Scientist: How does the starting design sit on its target, 50S ribosomal protein L24 from Proteiniclasticum sp. QWL-01?

Target: MHVRKNDKVVVISGNDKGVKSEILEAHPKKGTVLVKDVNIVTKHLKASKNAMKSEIVKMEAPINSSKVMLWCETCKKGVRPSYRFREDGAKVRYCKACDSEL

Starting design, a 63-residue minibinder: QPPFEDEDSEEGQMWLDVQFEDWLRRRYPDLYARLDQLSPEEYAQAQHDAWMEWYPLWEAANQ

Predicted starting complex, target first:
Amino acid sequence: MHVRKNDKVVVISGNDKGVKSEILEAHPKKGTVLVKDVNIVTKHLKASKNAMKSEIVKMEAPINSSKVMLWCETCKKGVRPSYRFREDGAKVRYCKACDSEL
Amino acid sequence: QPPFEDEDSEEGQMWLDVQFEDWLRRRYPDLYARLDQLSPEEYAQAQHDAWMEWYPLWEAANQ
């Protein structure tokens, strides 16, 4: 996918459009991602032996990967990753506009 | 066979991206040639849709 775990991203559509954050999890098979502090939902956890009573928690829910892009801090915009080889032969992602590695 | 055991690793993610990009260039050459001309929303949607077509095919071929 165009984004990976730990990437800095910007939300480009939906209720959280414009939010800059990081990828917590990427789910390649489903085409979804978890983004920190984005798409927060409320869950009711059942009481268990370890939890003496029911709890209400907030957590990130998956969003479609089409809603995010990599954030280039130098260019201050969402960018499409480009690829090149470093001197050591490793393939890396970079921002074509400013030549920064992503 | 991929050279990684954990698809969540940086090596695993890069491997998948390389395989996908090669496939996209062959499958949709006109789209691939104009990716830089798409708006952010168009790019992200096209990337997602193409990935969702490719990933099941790649999984089936690598079983």

Colleague: Its first helix lies against target Met1, Arg4, Tyr83 and Lys91, and its second reaches target Arg80. The third runs past target Met69 and Ser66 to Pro28, Lys29 and Lys30. The structures are computed, not measured, and so is every effect, which rests on how a predicted interface is rated.

Scientist: What does glutamine 47 to aspartate do in the third helix?

Colleague: The predicted effect is positive. Gln47 only rests against target His2, whereas aspartate also hydrogen-bonds to its side chain and backbone, which probably explains the gain. This design becomes the parent, the one that new substitutions are made in and compared with.

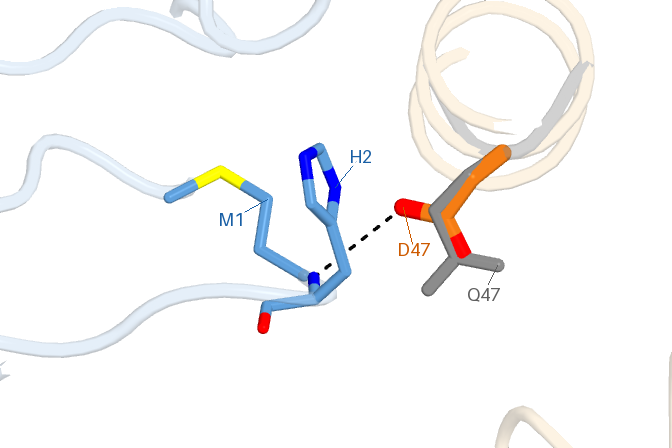
Glutamine 47 to aspartate beside target Met1 and His2, with the old side chain gray, the new one orange and target residues blue. Only one of the repeated predictions is pictured each time, with dashes for its possible hydrogen bonds; the text counts only contacts that most of the models share.

Scientist: And proline 40 to alanine, glutamine 45 to asparagine, methionine 52 to asparagine and tyrosine 55 to aspartate, all in that helix?

Colleague: Together they are computed to be very unfavorable, with no reliable placement of the binder. In the parent, these residues touch target Met69, Ser66, Lys30 and the Pro28–Lys29 pair, respectively. Smaller side chains may give up too much packing, but no single substitution can be blamed.

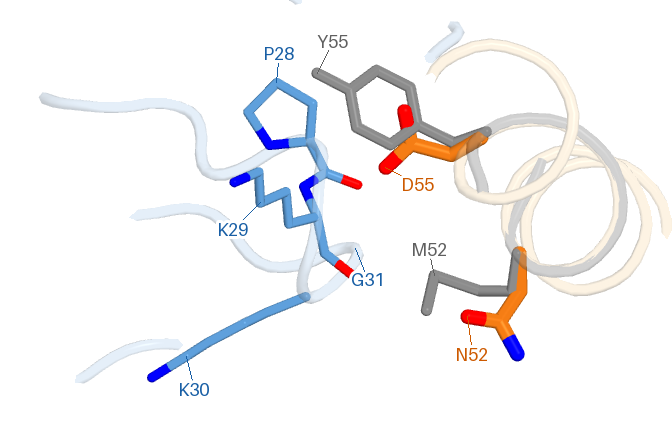
Methionine 52 to asparagine and tyrosine 55 to aspartate, overlaid on the parent's pose near target Pro28, Lys29, Lys30 and Gly31.

Scientist: What about tryptophan 58 to tyrosine, late in the third helix?

Colleague: It is predicted to be helpful and is carried forward. Neither ring makes lasting contact with the target, so the cause is unclear. Elsewhere, binder Asp17 gains a hydrogen bond to target Tyr83, while binder Glu21 eases away from that ring.

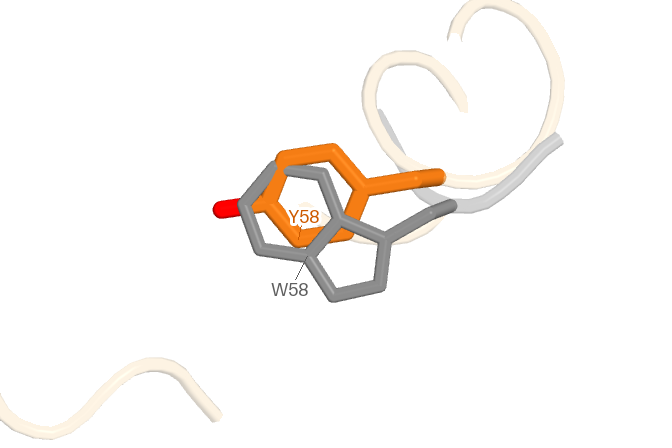
Tryptophan 58 to tyrosine, with no target residue close enough to draw.

Scientist: Leucine 35 to glutamate, in the second helix?

Colleague: The predicted effect is strongly negative. Leucine lies against target Arg80, and glutamate adds salt bridges to Arg80 and Lys96. But binder Asp36 loses its own bridges to them, and binder Asp17 loses its bond to target Tyr83. The new acid may merely displace its neighbor.

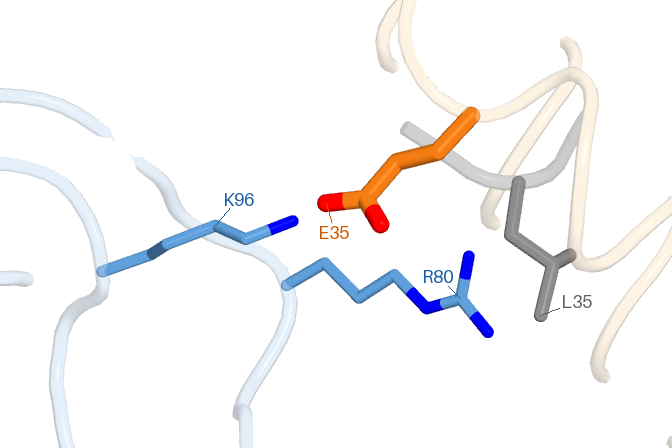
Leucine 35 to glutamate beside target Arg80 and Lys96.

Scientist: How does glutamine 13 to serine fare in the first helix?

Colleague: It is predicted to be harmless, with essentially no change, so the parent stays. Serine touches target Arg4 as glutamine does, suggesting that the longer side chain is dispensable.

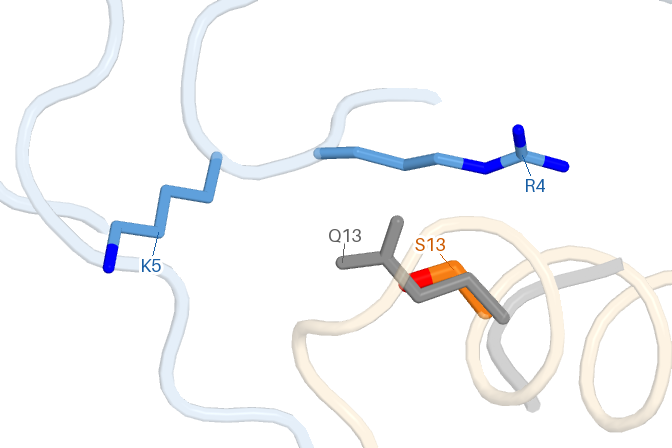
Glutamine 13 to serine near target Arg4 and Lys5.

Scientist: Suppose we combine glutamine 13 to lysine, leucine 35 to valine, tyrosine 43 to leucine and histidine 48 to asparagine?

Colleague: That design is computed to be highly unfavorable. Lys13 still touches target Arg4, but Val35 no longer reaches target Arg80. In the third helix, Leu43 loses target His2, and Asn48 keeps histidine's hydrogen bonds with less packing. Binder Asp47 also loses its bonds to His2. Any of these could contribute.

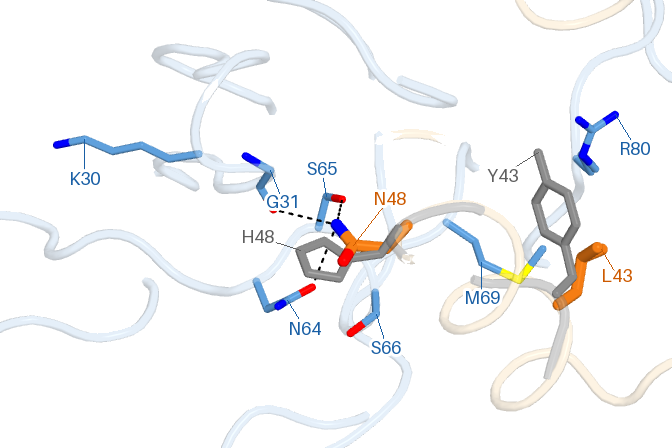
Histidine 48 to asparagine and tyrosine 43 to leucine, with target Gly31, Asn64, Ser65, Ser66, Met69 and Arg80.

Scientist: Glutamate 21 to aspartate, in the first helix?

Colleague: The effect is predicted to be negative. Aspartate sits closer against target Tyr83, which glutamate only grazes, but binder Asp17 loses its hydrogen bond to that tyrosine. That loss may outweigh the added packing.

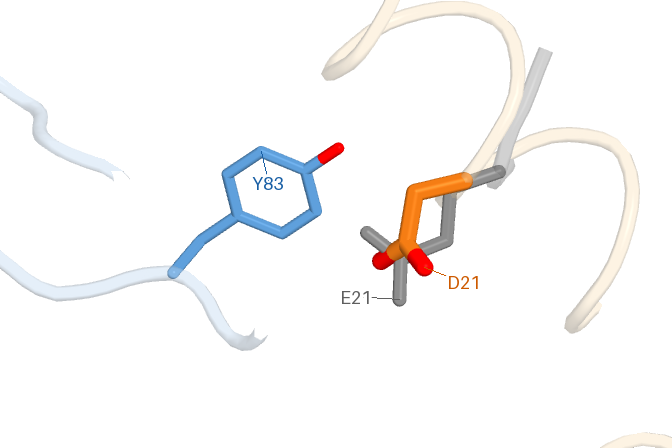
Glutamate 21 to aspartate beside target Tyr83.

Scientist: What comes of glutamate 10 to aspartate, glutamine 13 to serine, aspartate 30 to glutamate and aspartate 47 to arginine together?

Colleague: The set is computed to be favorable and becomes the parent. The binder shifts its pose. In the first helix, Asp10 forms a salt bridge with target Arg4 that glutamate lacked, as Asp17 gives up its own. Ser13 makes a backbone-to-backbone hydrogen bond with target Met1, and binder Leu16 meets target Pro28. Position 30, in the second helix, stays out of contact. Arg47 trades target His2 for Ser66, despite the like charge of target Arg80 nearby. Serine alone was neutral, and the credit cannot be divided.

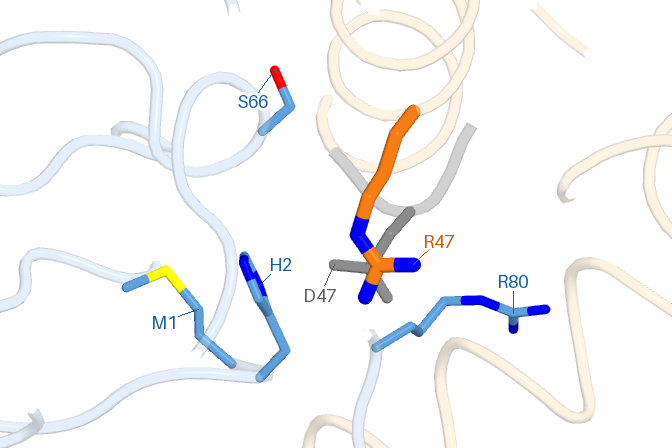
Aspartate 47 to arginine, with target Met1, His2, Ser66 and Arg80.

Scientist: Then leucine 16 to isoleucine, in the first helix?

Colleague: It is predicted to be very harmful. Isoleucine loses leucine's contact with target Pro28 and only brushes target Met1, while binder Ser13 loses its backbone bond. Branching nearer the backbone probably fits poorly here, despite the equal size.

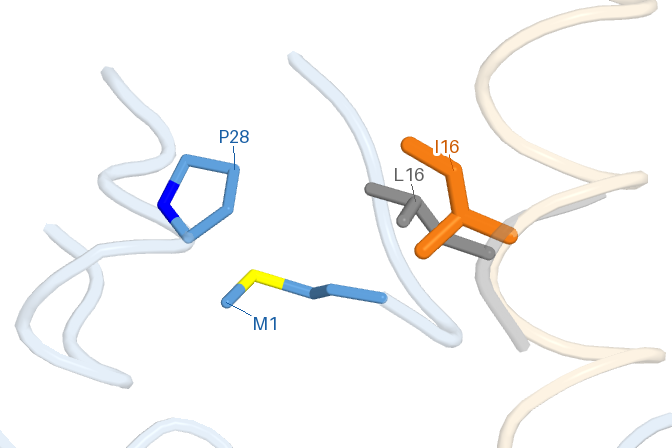
Leucine 16 to isoleucine near target Met1 and Pro28.

Scientist: And glutamate 21 to serine, tyrosine 32 to asparagine, tyrosine 43 to glutamate and tyrosine 55 to leucine?

Colleague: The predicted effect is severely negative, leaving no trustworthy pose. In the parent, Glu21 now pairs with target Arg80, which Tyr32 skims from the second helix. Tyr43 covers target Ile12, Met69 and Arg80, and Tyr55 covers target Pro28 and Lys29. Removing that charge and those rings together plausibly strips too much away.

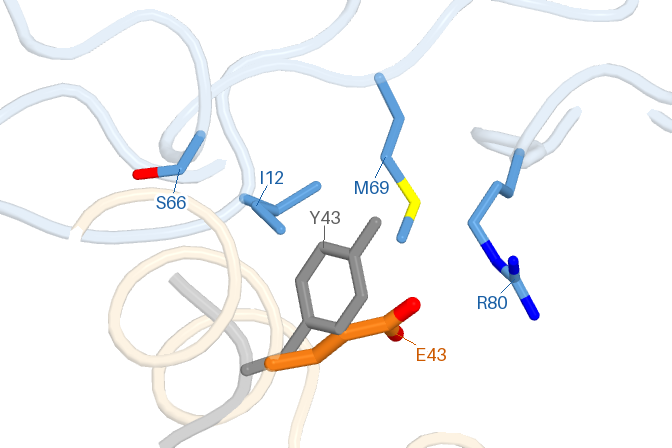
Tyrosine 43 to glutamate, overlaid on the parent's pose near target Ile12, Ser66, Met69 and Arg80.

Scientist: Glutamine 45 to alanine, in the third helix?

Colleague: This is computed to be favorable, and the design is the new parent. Neither residue holds a contact with the target in this pose, though binder Glu59 gains one with target Lys29. Alanine suits helices, so the benefit may be indirect.

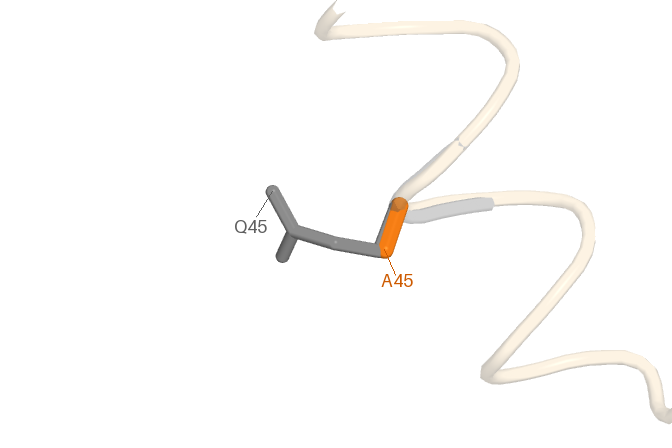
Glutamine 45 to alanine, with no target residue near enough to show.

Scientist: What about aspartate 8 to tyrosine, serine 9 to glutamine, aspartate 10 to tryptophan and glutamate 21 to glutamine?

Colleague: The combination is predicted to be very harmful, and the binder's position becomes uncertain. The parent's Asp8 and Ser9, in the loop before the first helix, only skirt target Arg4. Asp10 and Glu21 bridge to target Arg4 and Arg80. Lost charge and added bulk are both possible causes.

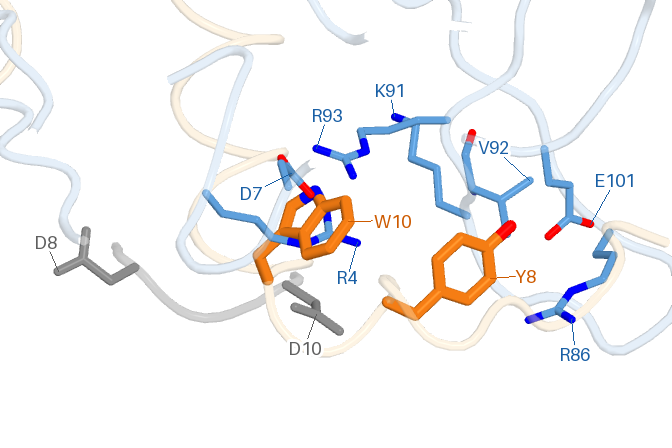
Aspartate 10 to tryptophan and aspartate 8 to tyrosine, overlaid on the parent's pose near target Arg4, Lys91, Val92 and Arg93.

Scientist: Glutamate 41 to tyrosine, early in the third helix?

Colleague: The predicted effect is negative, and large. A salt bridge to target Lys17 gives way to a ring against target Ser13. The pose moves, and binder Asp10 loses target Arg4, so the acid may help hold the whole binder in place.

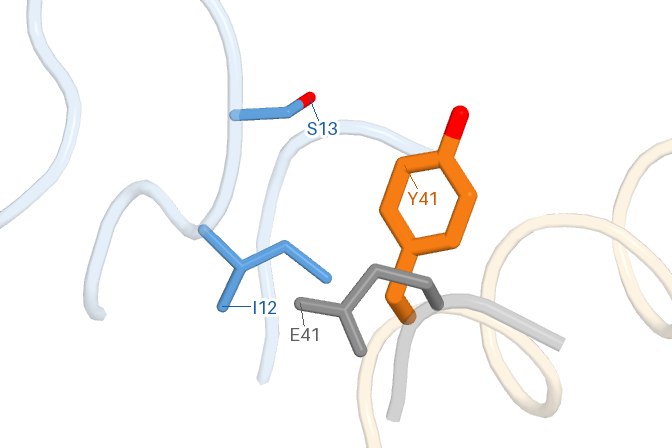
Glutamate 41 to tyrosine near target Ile12 and Ser13, with the old binder overlaid on the new pose.

Scientist: Methionine 52 to glutamine, farther along?

Colleague: It is computed to be strongly unfavorable. Methionine lies against target Lys30, whereas glutamine hydrogen-bonds to its backbone, and binder Glu59 loses target Lys29. Nonpolar packing seems worth more here, consistent with the earlier design containing Asn52.

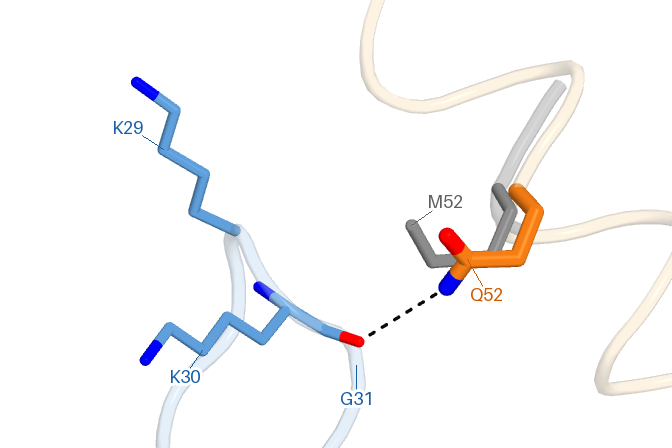
Methionine 52 to glutamine beside target Lys29, Lys30 and Gly31.

Scientist: How does alanine 44 to leucine do in the same helix?

Colleague: It is predicted to be highly harmful. Alanine nestles against target Ser66 and Lys67, with a backbone hydrogen bond to Ser66. Leucine reaches target His2, Ile12 and Met69 but loses that bond, and binder Ser13 and Asp17 lose contacts at the target's N-terminus. The extra bulk probably disturbs a close fit.

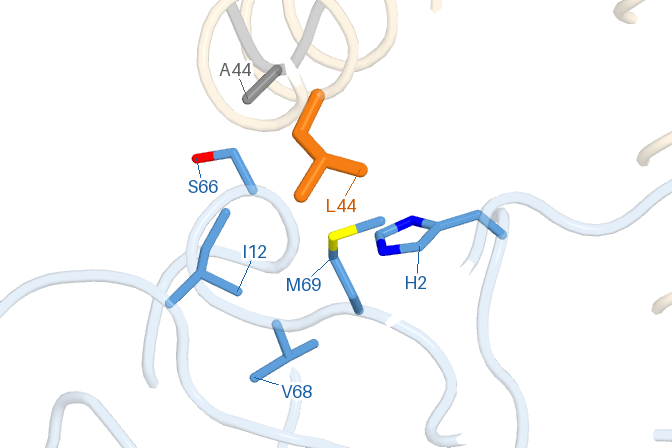
Alanine 44 to leucine among target His2, Ile12, Ser66 and Met69, with the old binder overlaid on the new pose.

Scientist: Aspartate 17 to glycine, in the first helix?

Colleague: The predicted effect is sharply negative. Aspartate touches target Met1 and His2 and hydrogen-bonds to target Tyr83, while glycine hardly reaches the surface. Glycine may also loosen the helix.

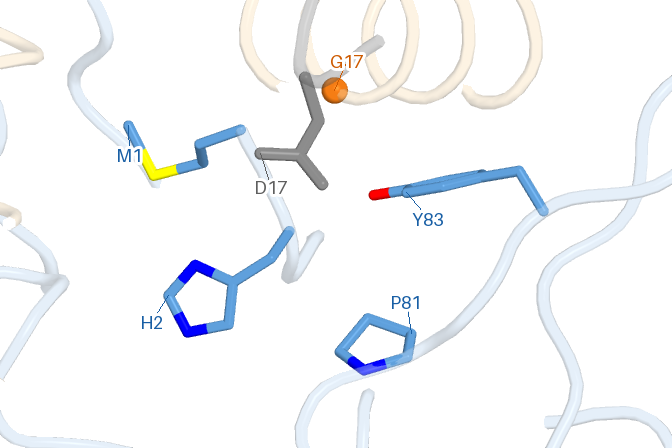
Aspartate 17 to glycine, with target Met1, His2, Pro81 and Tyr83.

Scientist: Methionine 14 to phenylalanine, a turn earlier?

Colleague: That is computed to be very unfavorable. Methionine stretches across target Tyr83, Lys91, Val92 and Arg93, while phenylalanine keeps only Tyr83 and Lys91. A flexible chain likely follows these strands better than a rigid ring.

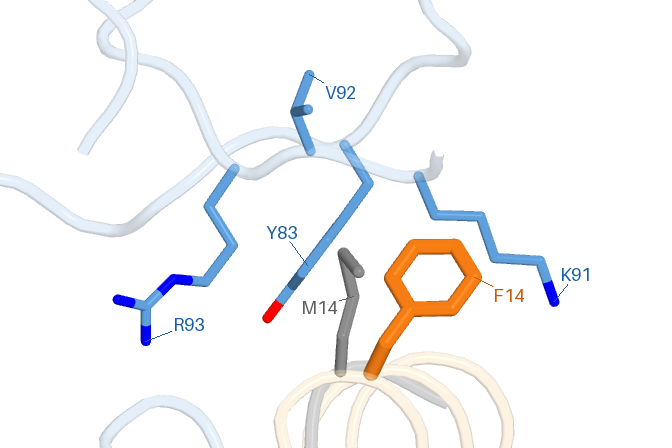
Methionine 14 to phenylalanine against target Tyr83, Lys91, Val92 and Arg93.

Scientist: And tyrosine 43 to glutamine, in the third helix?

Colleague: By prediction, it is very harmful. Glutamine loses target Ile12 and Met69 and scarcely meets target Arg80, which also loses its bridge to binder Asp36. This patch appears to need a broad ring, in keeping with the designs containing Leu43 or Glu43.

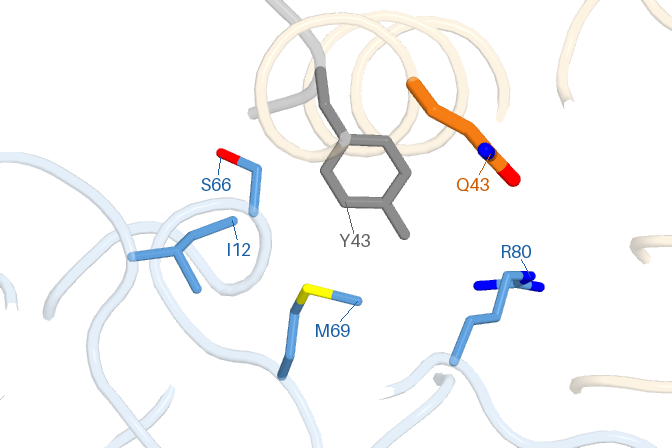
Tyrosine 43 to glutamine near target Ile12, Ser66, Met69 and Arg80.

Scientist: Which design comes out best overall?

Colleague: The parent that gained Ala45, which also carries Asp10, Ser13, Glu30, Arg47 and Tyr58. Its interface is predicted with confidence and rates far above the starting one.

Final design: QPPFEDEDSDEGSMWLDVQFEDWLRRRYPELYARLDQLSPEEYAAARHDAWMEWYPLYEAANQ

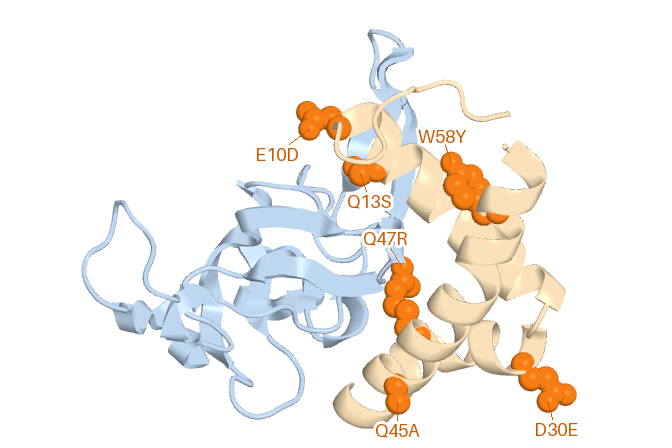
The whole final complex, with the target pale blue, the binder pale orange and side chains that differ from the start as orange spheres.

Scientist: So what does this target want from a binder?

Colleague: The predictions favor well-shaped packing: flexible Met14 on the target's strands, Leu16 at target Pro28, aromatic Tyr43 over target Ile12 and Met69, small Ala44 at target Ser66, and nonpolar Met52 along target Lys30. Binder Trp51 and Tyr55 also cover Pro28, though neither is tested alone.

They favor acids too, with binder Asp17 bonding to target Tyr83, Glu41 facing target Lys17, Asp10 facing target Arg4, and Glu21 and Asp36 facing target Arg80. Binder positions 13 and 47 allow more variety, and Ala45 and Tyr58 help without steady contact.

The predictions argue against bulk at binder position 44, isoleucine at 16, a rigid ring at 14, polar replacements at 43 or 52, removing the acid at 17 or 41, shortening it at 21, and adding one at 35. A new contact often fails to help when established ones are lost with it.